Researcher: The target is dissimilatory sulfite reductase D, and the binder is a nanobody.

Target sequence: MKRIDRHEVIRAIQRHLQLRKEERRLPLIVLKEQLSSVVGYDFDTLRPILLDLYQEGLLISGRTLNSTYFTLPEYV

Starting nanobody: QVQLVESGGSLVQPGGSLRLSCAASGRTSSIDDTGWFRQAPGKEREFVAAIYDQFDATNYADSAKGRFTLSRDNTKNTVYLQMNSLKPDDTAVYYCAASTRTVGFLGARGYDYWGQGTQVTVSS

Predicted structure:
Amino acid sequence: MKRIDRHEVIRAIQRHLQLRKEERRLPLIVLKEQLSSVVGYDFDTLRPILLDLYQEGLLISGRTLNSTYFTLPEYV
Amino acid sequence: QVQLVESGGSLVQPGGSLRLSCAASGRTSSIDDTGWFRQAPGKEREFVAAIYDQFDATNYADSAKGRFTLSRDNTKNTVYLQMNSLKPDDTAVYYCAASTRTVGFLGARGYDYWGQGTQVTVSS
């Protein structure tokens, strides 16, 4: 079975954040509920990949008032 | 600040069970990761298990898989470690740890708050 490429996941998030930065749209984050449309997979499918990236320090995650956010170290 | 208090450590016979509790107080809404570590005398502190709130996920060390289970009671700000089929090698001081950082690590360096520890002894 083909596994999802973790580099594809990072690249999709980076592309989205970069566009926001170039459009001067703050904050430079992706909300949990937006992640599926940004990356192209549902959260249950992404969860193990995102957790690995988080544990390796390549993905940043925290909480908002009502949700969870994700970003990359270069956009902090 | 976050304060963590472990409880439930005891002397048990091999094959026995224990349930450890980690009660959190203070600014508990800032906790992202809650984990359990253990340290036997003369050994390095080792990862046992953790809950990662942002991911709705848990992770277990190989030595814990199949025998230990993490659970949480959010109304009490308490995380539990259910330990079954205990072995003498499980003898250690068990520490609860919490991370308020936005970057996760499996090692102890990823955790910025620690409890005082609770002793678990597995012996005949």

Where is the site?

Modeller: It spans a helical face of the target, including R47, L50, L51, Y54 and Q55, and neighbouring strands bearing I60, S61, R63 and F70. Numbering runs sequentially along each chain, without an antibody scheme. All structures and binding effects here are computer predictions, not laboratory measurements.

Researcher: The starting design is the current lead. Its Q54, in CDR2, hydrogen-bonds to target Y54 and the S61 backbone, and rests against S61 and T68. Is Q54->L a predicted upgrade?

Modeller: No, it's a large downgrade, with no reliable binding pose. Leucine is similar in size, but its side chain cannot hydrogen-bond, which probably matters in this polar spot.

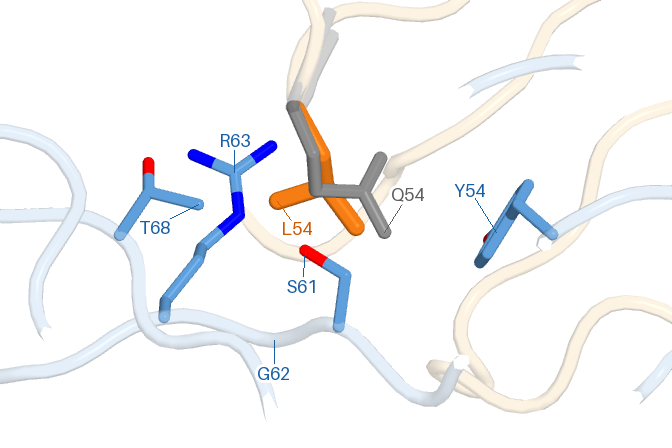
Q54->L near target Y54, S61 and T68, with the old side chain gray, the new one orange and target residues blue. Dashes in these pictures mark polar contacts in a single prediction; the text goes by what most predictions agree on, which may be fewer bonds.

Researcher: Binder Y52, also in CDR2, lies against target L51 and hydrogen-bonds to Q55. Does Y52->H sacrifice binding strength?

Modeller: Yes, predicted strength falls sharply, and the placement becomes uncertain. Histidine can hydrogen-bond, but may be too short to do so while covering the leucine.

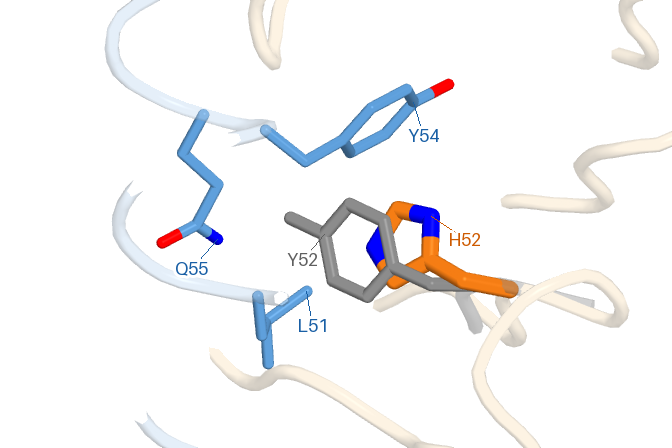
Y52->H beside target L51, Y54 and Q55.

Researcher: If the binder carried Y52->A at that same contact, would binding get stronger?

Modeller: No, it is predicted to weaken greatly, without a dependable pose. A methyl group presumably replaces neither the ring's packing nor the hydroxyl's bond.

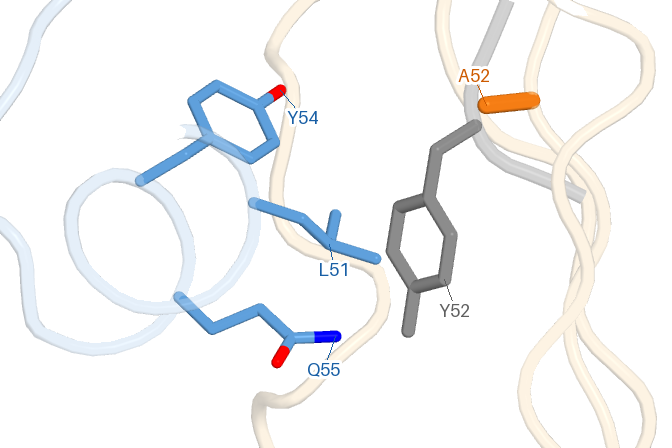
Y52->A laid onto the earlier pose, with target L51, Y54 and Q55.

Researcher: Binder T28 in CDR1 grazes target R63, while G104 in CDR3 bonds backbone to backbone with target Y54. Is T28->I + G104->P an upgrade?

Modeller: No, it's a steep predicted downgrade, with no clear docking. Proline restricts the backbone and lacks an amide hydrogen, so it could disrupt the loop, but either substitution may contribute.

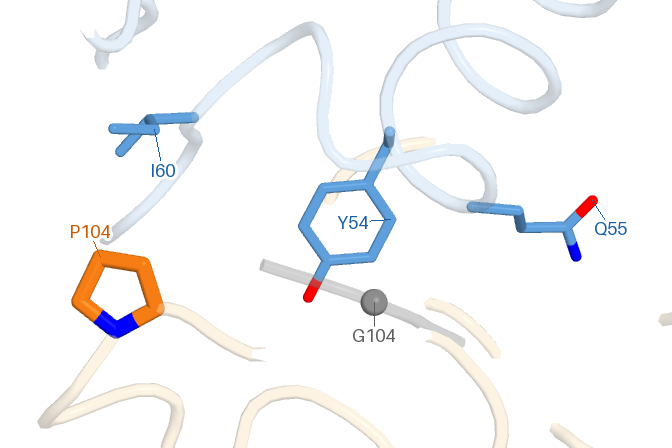
G104->P laid onto the earlier pose, with target Y54, Q55 and I60.

Researcher: In CDR2, binder F55 nestles among target L50, L51, Y54, L59 and F70, its backbone bonding to R47. CDR3's L106 leans on target Q55. Does F55->W + L106->M sacrifice strength?

Modeller: Yes, a great deal of predicted strength goes, and no convincing pose remains. Tryptophan may overfill the hydrophobic pocket, though methionine's share is unknown.

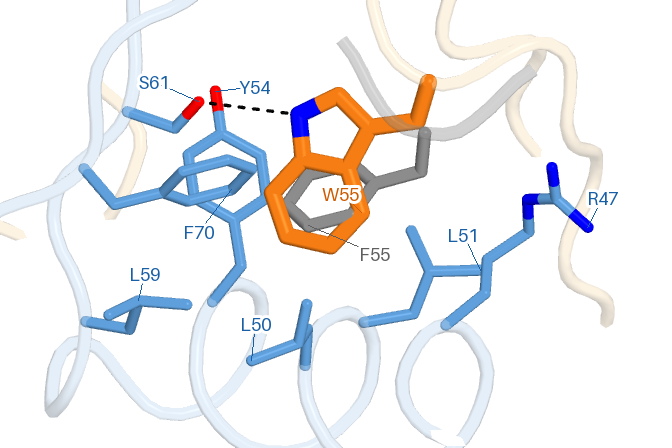
F55->W among target L50, L51, Y54, L59 and F70.

Researcher: Nearby, binder A57 touches target R47. With F55->L + A57->Y, changing both that contact and the pocket residue, would binding get stronger?

Modeller: No, the mutant is predicted to be far weaker and cannot be placed reliably. Leucine might underfill the pocket, and tyrosine might crowd the arginine.

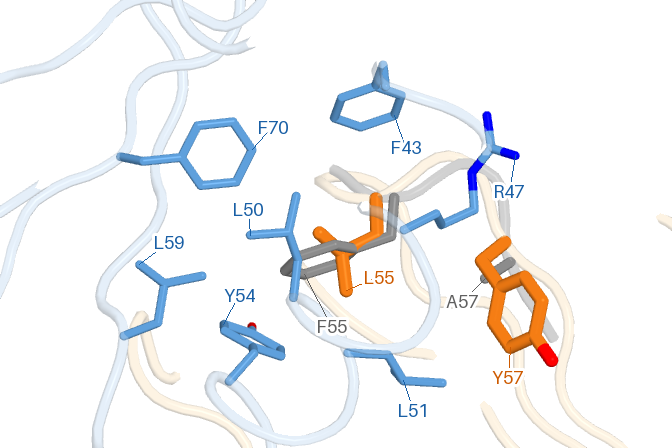
F55->L + A57->Y near target F43, R47, L51 and F70.

Researcher: Is F55->L alone, in that hydrophobic pocket, an upgrade?

Modeller: No, it's a plain predicted downgrade, again with an uncertain pose. Hydrophobicity alone seems insufficient without phenylalanine's flat ring. The loss is smaller than the pair's, suggesting A57->Y adds harm there.

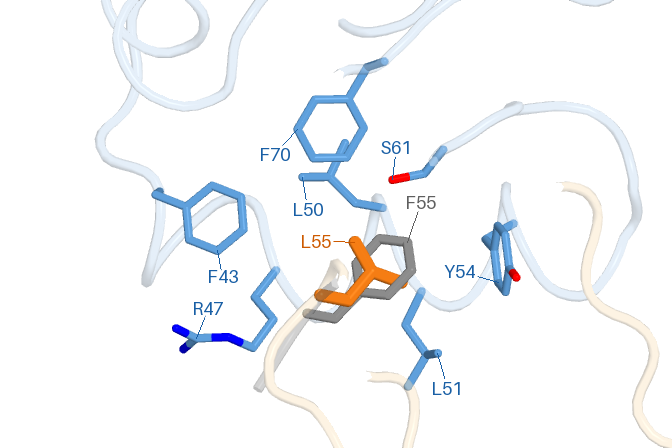
F55->L among target L50, L51, Y54 and F70.

Researcher: Binder G104 and L106 meet target Y54 and Q55, respectively. Does G104->L + L106->I sacrifice strength?

Modeller: Yes, the predicted loss is large, and the pose is doubtful. Bulk in place of glycine, or branching near the backbone at 106, could distort CDR3; this mutant can't separate them.

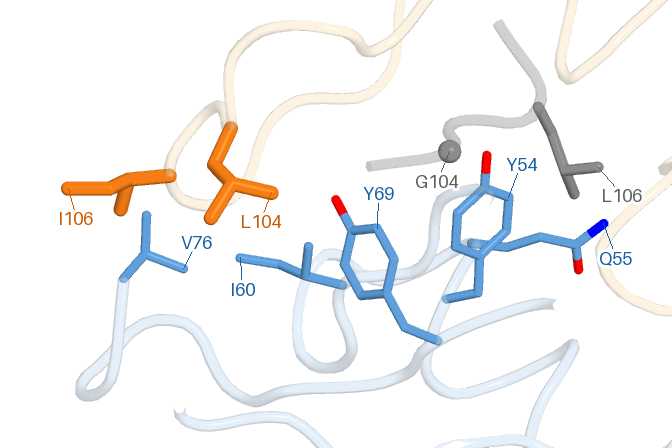
G104->L + L106->I laid onto the earlier pose, with target Y54, Q55 and I60.

Researcher: Binder D33 in CDR1 both touches and hydrogen-bonds to target Y54. With D33->R, would binding get stronger?

Modeller: No, predicted binding stays about the same, so the current lead stands. Arginine loses the hydrogen bond but still lies against target Y54, which binder Y52 now touches too. That packing may compensate, and the negative charge appears dispensable.

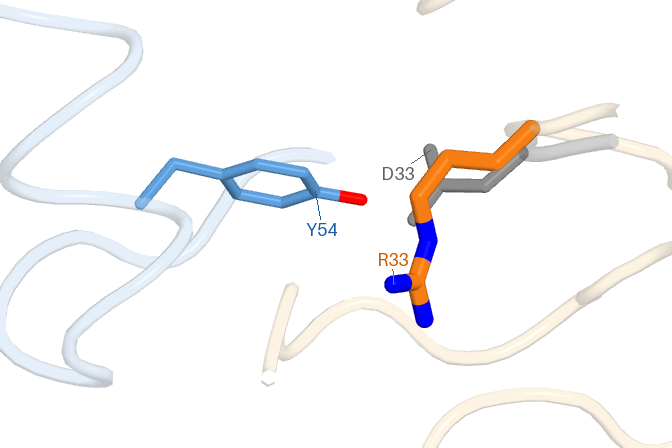
D33->R beside target Y54.

Researcher: Binder R101 in CDR3 only brushes target Y54. Is F55->L + R101->K, pairing it with the pocket substitution, an upgrade?

Modeller: No, it's a major predicted downgrade, lacking a trustworthy pose. It fares worse than F55->L alone, so lysine seems to add a cost despite keeping the charge. Arginine's slight contact doesn't explain why.

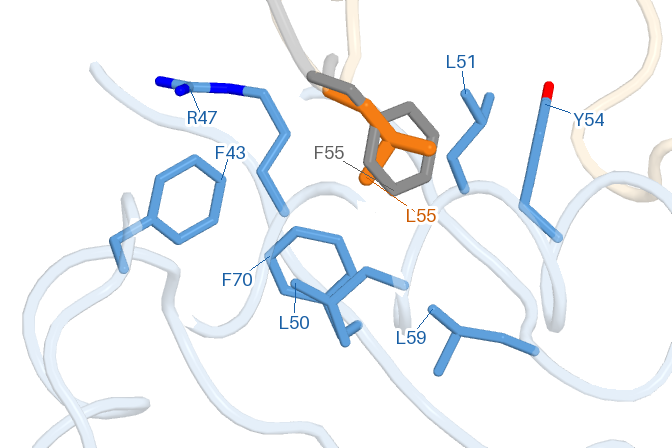
F55->L near target R47, L50, L51, Y54 and F70.

Researcher: Does G104->F alone, at the backbone bond to target Y54, sacrifice strength?

Modeller: Yes, predicted strength drops heavily, with no settled pose. Where the backbones approach so closely, there may be no room for a ring.

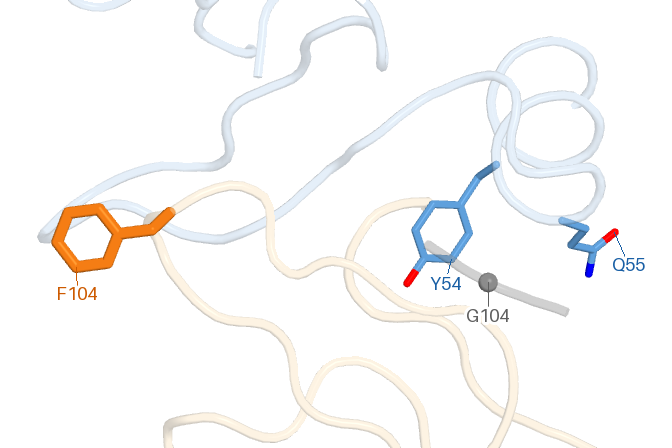
G104->F laid onto the earlier pose, with target Y54 and Q55.

Researcher: With the much smaller G104->S at that contact, would binding get stronger?

Modeller: No, it is expected to weaken greatly, and the docking is again unclear. Since even serine costs so much, the loop probably needs glycine's lack of a side chain or its unusual backbone angles.

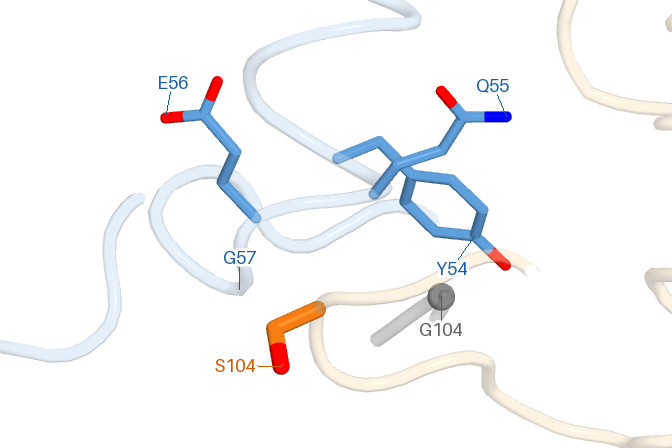
G104->S laid onto the earlier pose, with target Y54, Q55, E56 and G57.

Researcher: Next door, binder V103 sits against target G57 and I60. Is V103->L an upgrade?

Modeller: No, it's a clear predicted downgrade, without a firm pose. The longer leucine may fit this surface less well than compact valine.

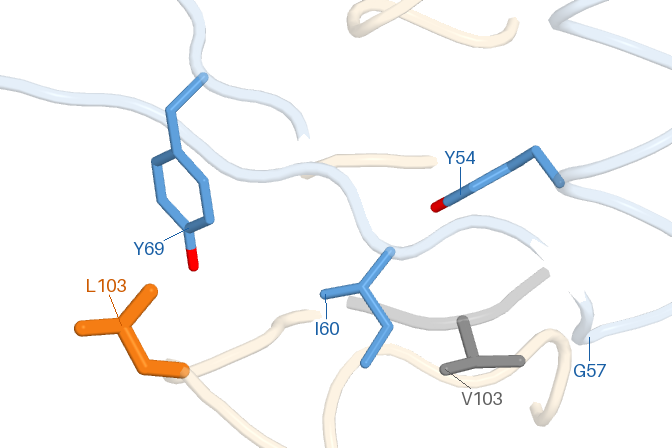
V103->L laid onto the earlier pose, with target G57, I60 and Y69.

Researcher: Binder F55 fills the pocket, whereas CDR3's F105 hardly reaches target Q55. Does F55->Q + F105->L sacrifice strength?

Modeller: Yes, the predicted sacrifice is large, and no credible pose emerges. Burying a polar amide among hydrophobic side chains is a likely cause, although F105->L isn't assessed separately.

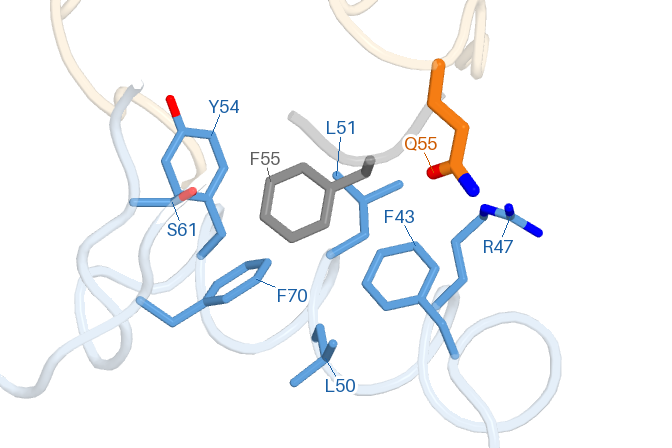
F55->Q laid onto the earlier pose, with target L50, L51, Y54 and F70.

Researcher: With V103->W at the contact with target G57 and I60, would binding get stronger?

Modeller: No, it is predicted to weaken noticeably. Tryptophan lies against target Y69 instead, and binder T102 loses its backbone bond and packing with target S61. The bulky ring seems to displace the loop from the strand.

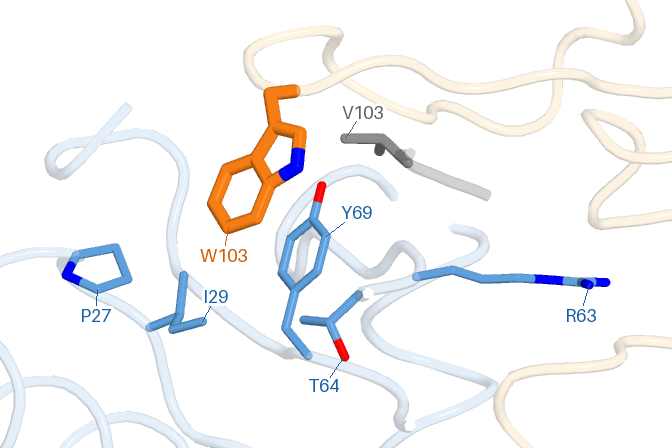
V103->W with the old binder laid onto the new pose, near target R63, T64 and Y69.

Researcher: In the current lead, binder T102 in CDR3 has that backbone bond and packing with target S61. Is T102->K an upgrade?

Modeller: Yes, it's a large predicted upgrade, and becomes the current lead. Lysine keeps both interactions. Binder Y52 gains contact with target Y54, binder F105 with target E56, and binder Q54 makes a backbone hydrogen bond to target K32, while binder D32 loses its salt bridge to target R63. Lysine itself forms no salt bridge, so its contacts don't explain the gain; the loops may simply settle better.

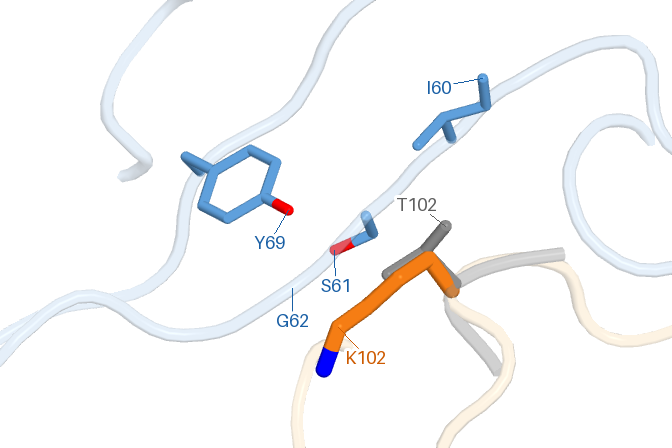
T102->K beside target I60, S61, G62 and Y69.

Researcher: Binder Y52 now touches target L51 and Y54 and still hydrogen-bonds to Q55. Does Y52->F sacrifice strength?

Modeller: Yes, predicted binding is far weaker than the current lead's. The ring contacts all those residues, but the hydrogen bond disappears, as does binder Q54's bond to target K32. Together with the histidine and alanine mutants, this suggests a precisely placed hydroxyl matters.

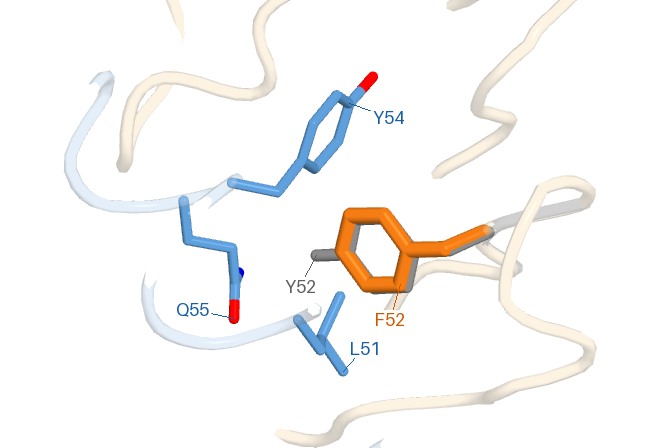
Y52->F beside target L51, Y54 and Q55.

Researcher: Binder D53 in CDR2 forms a salt bridge with target R63. With D53->W, would binding get stronger?

Modeller: No, it is predicted to be plainly weaker. Tryptophan only skims the arginine, binder Q54 loses its bond to target K32, and binder F55 loses touch with target L59. The ring apparently cannot replace the charge pairing and may shift CDR2.

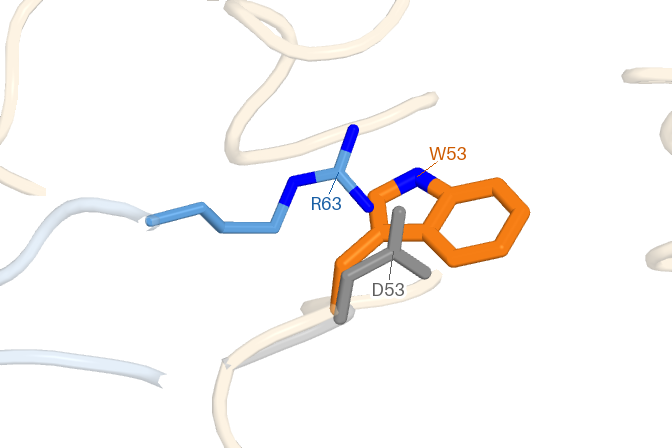
D53->W beside target R63.

Researcher: Binder D33 touches and hydrogen-bonds to target Y54, and binder F105 rests on target E56 and G57. Is D33->N + F105->R an upgrade?

Modeller: Yes, it's a clear predicted upgrade, and becomes the current lead. Asparagine keeps the hydrogen bond with less packing, while arginine just grazes target Y54 and Q55. Binder D32 regains its salt bridge to target R63, and binder D56 and R101 gain backbone hydrogen bonds to target R47 and Y54, respectively. Binder Y52 leaves target Y54, and binder Q54 loses its bonds to target K32 and S61. The rearrangement may be favorable overall, but neither substitution can be credited alone.

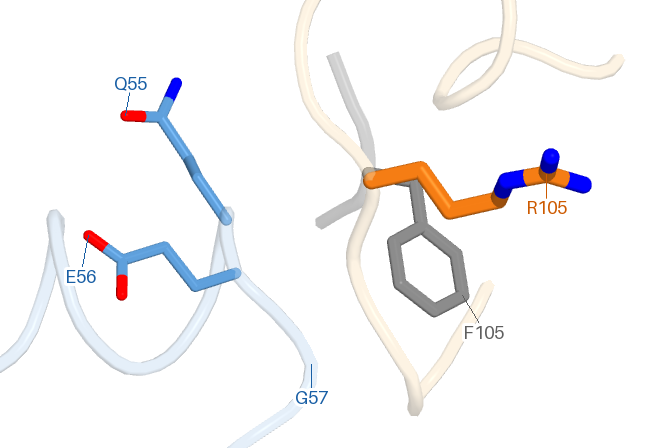
F105->R near target Q55, E56 and G57.

Researcher: Which design is best overall?

Modeller: The one carrying D33->N + T102->K + F105->R. It is predicted to bind far better than the start, with a confidently modelled interface.

Its sequence is: QVQLVESGGSLVQPGGSLRLSCAASGRTSSIDNTGWFRQAPGKEREFVAAIYDQFDATNYADSAKGRFTLSRDNTKNTVYLQMNSLKPDDTAVYYCAASTRKVGRLGARGYDYWGQGTQVTVSS

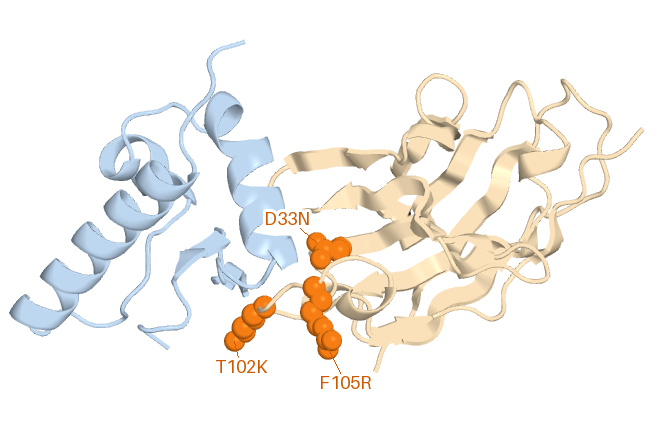
The final complex, with the target pale blue, the binder pale orange and side chains differing from the start as orange spheres.

Researcher: What does this target want from a binder?

Modeller: The predictions favor a closely fitted CDR2: phenylalanine at binder position 55 for the pocket formed by target L50, L51, Y54 and F70, tyrosine at 52 to cover target L51 and bond to Q55, and glutamine at 54 to bond to target Y54. Binder aspartates complement the basic residues nearby, with 32 and 53 able to pair with target R63, and 56 with target K32.

In CDR3, they favor lysine at 102 with its backbone bonded to target S61, compact valine at 103 against target I60, and glycine at 104. Asparagine at binder position 33 and arginine at 105 are supported as a pair. They disfavor any side chain tried at 104, extra bulk at 103, replacing the pocket phenylalanine, and removing the polar groups at binder positions 52, 53 or 54.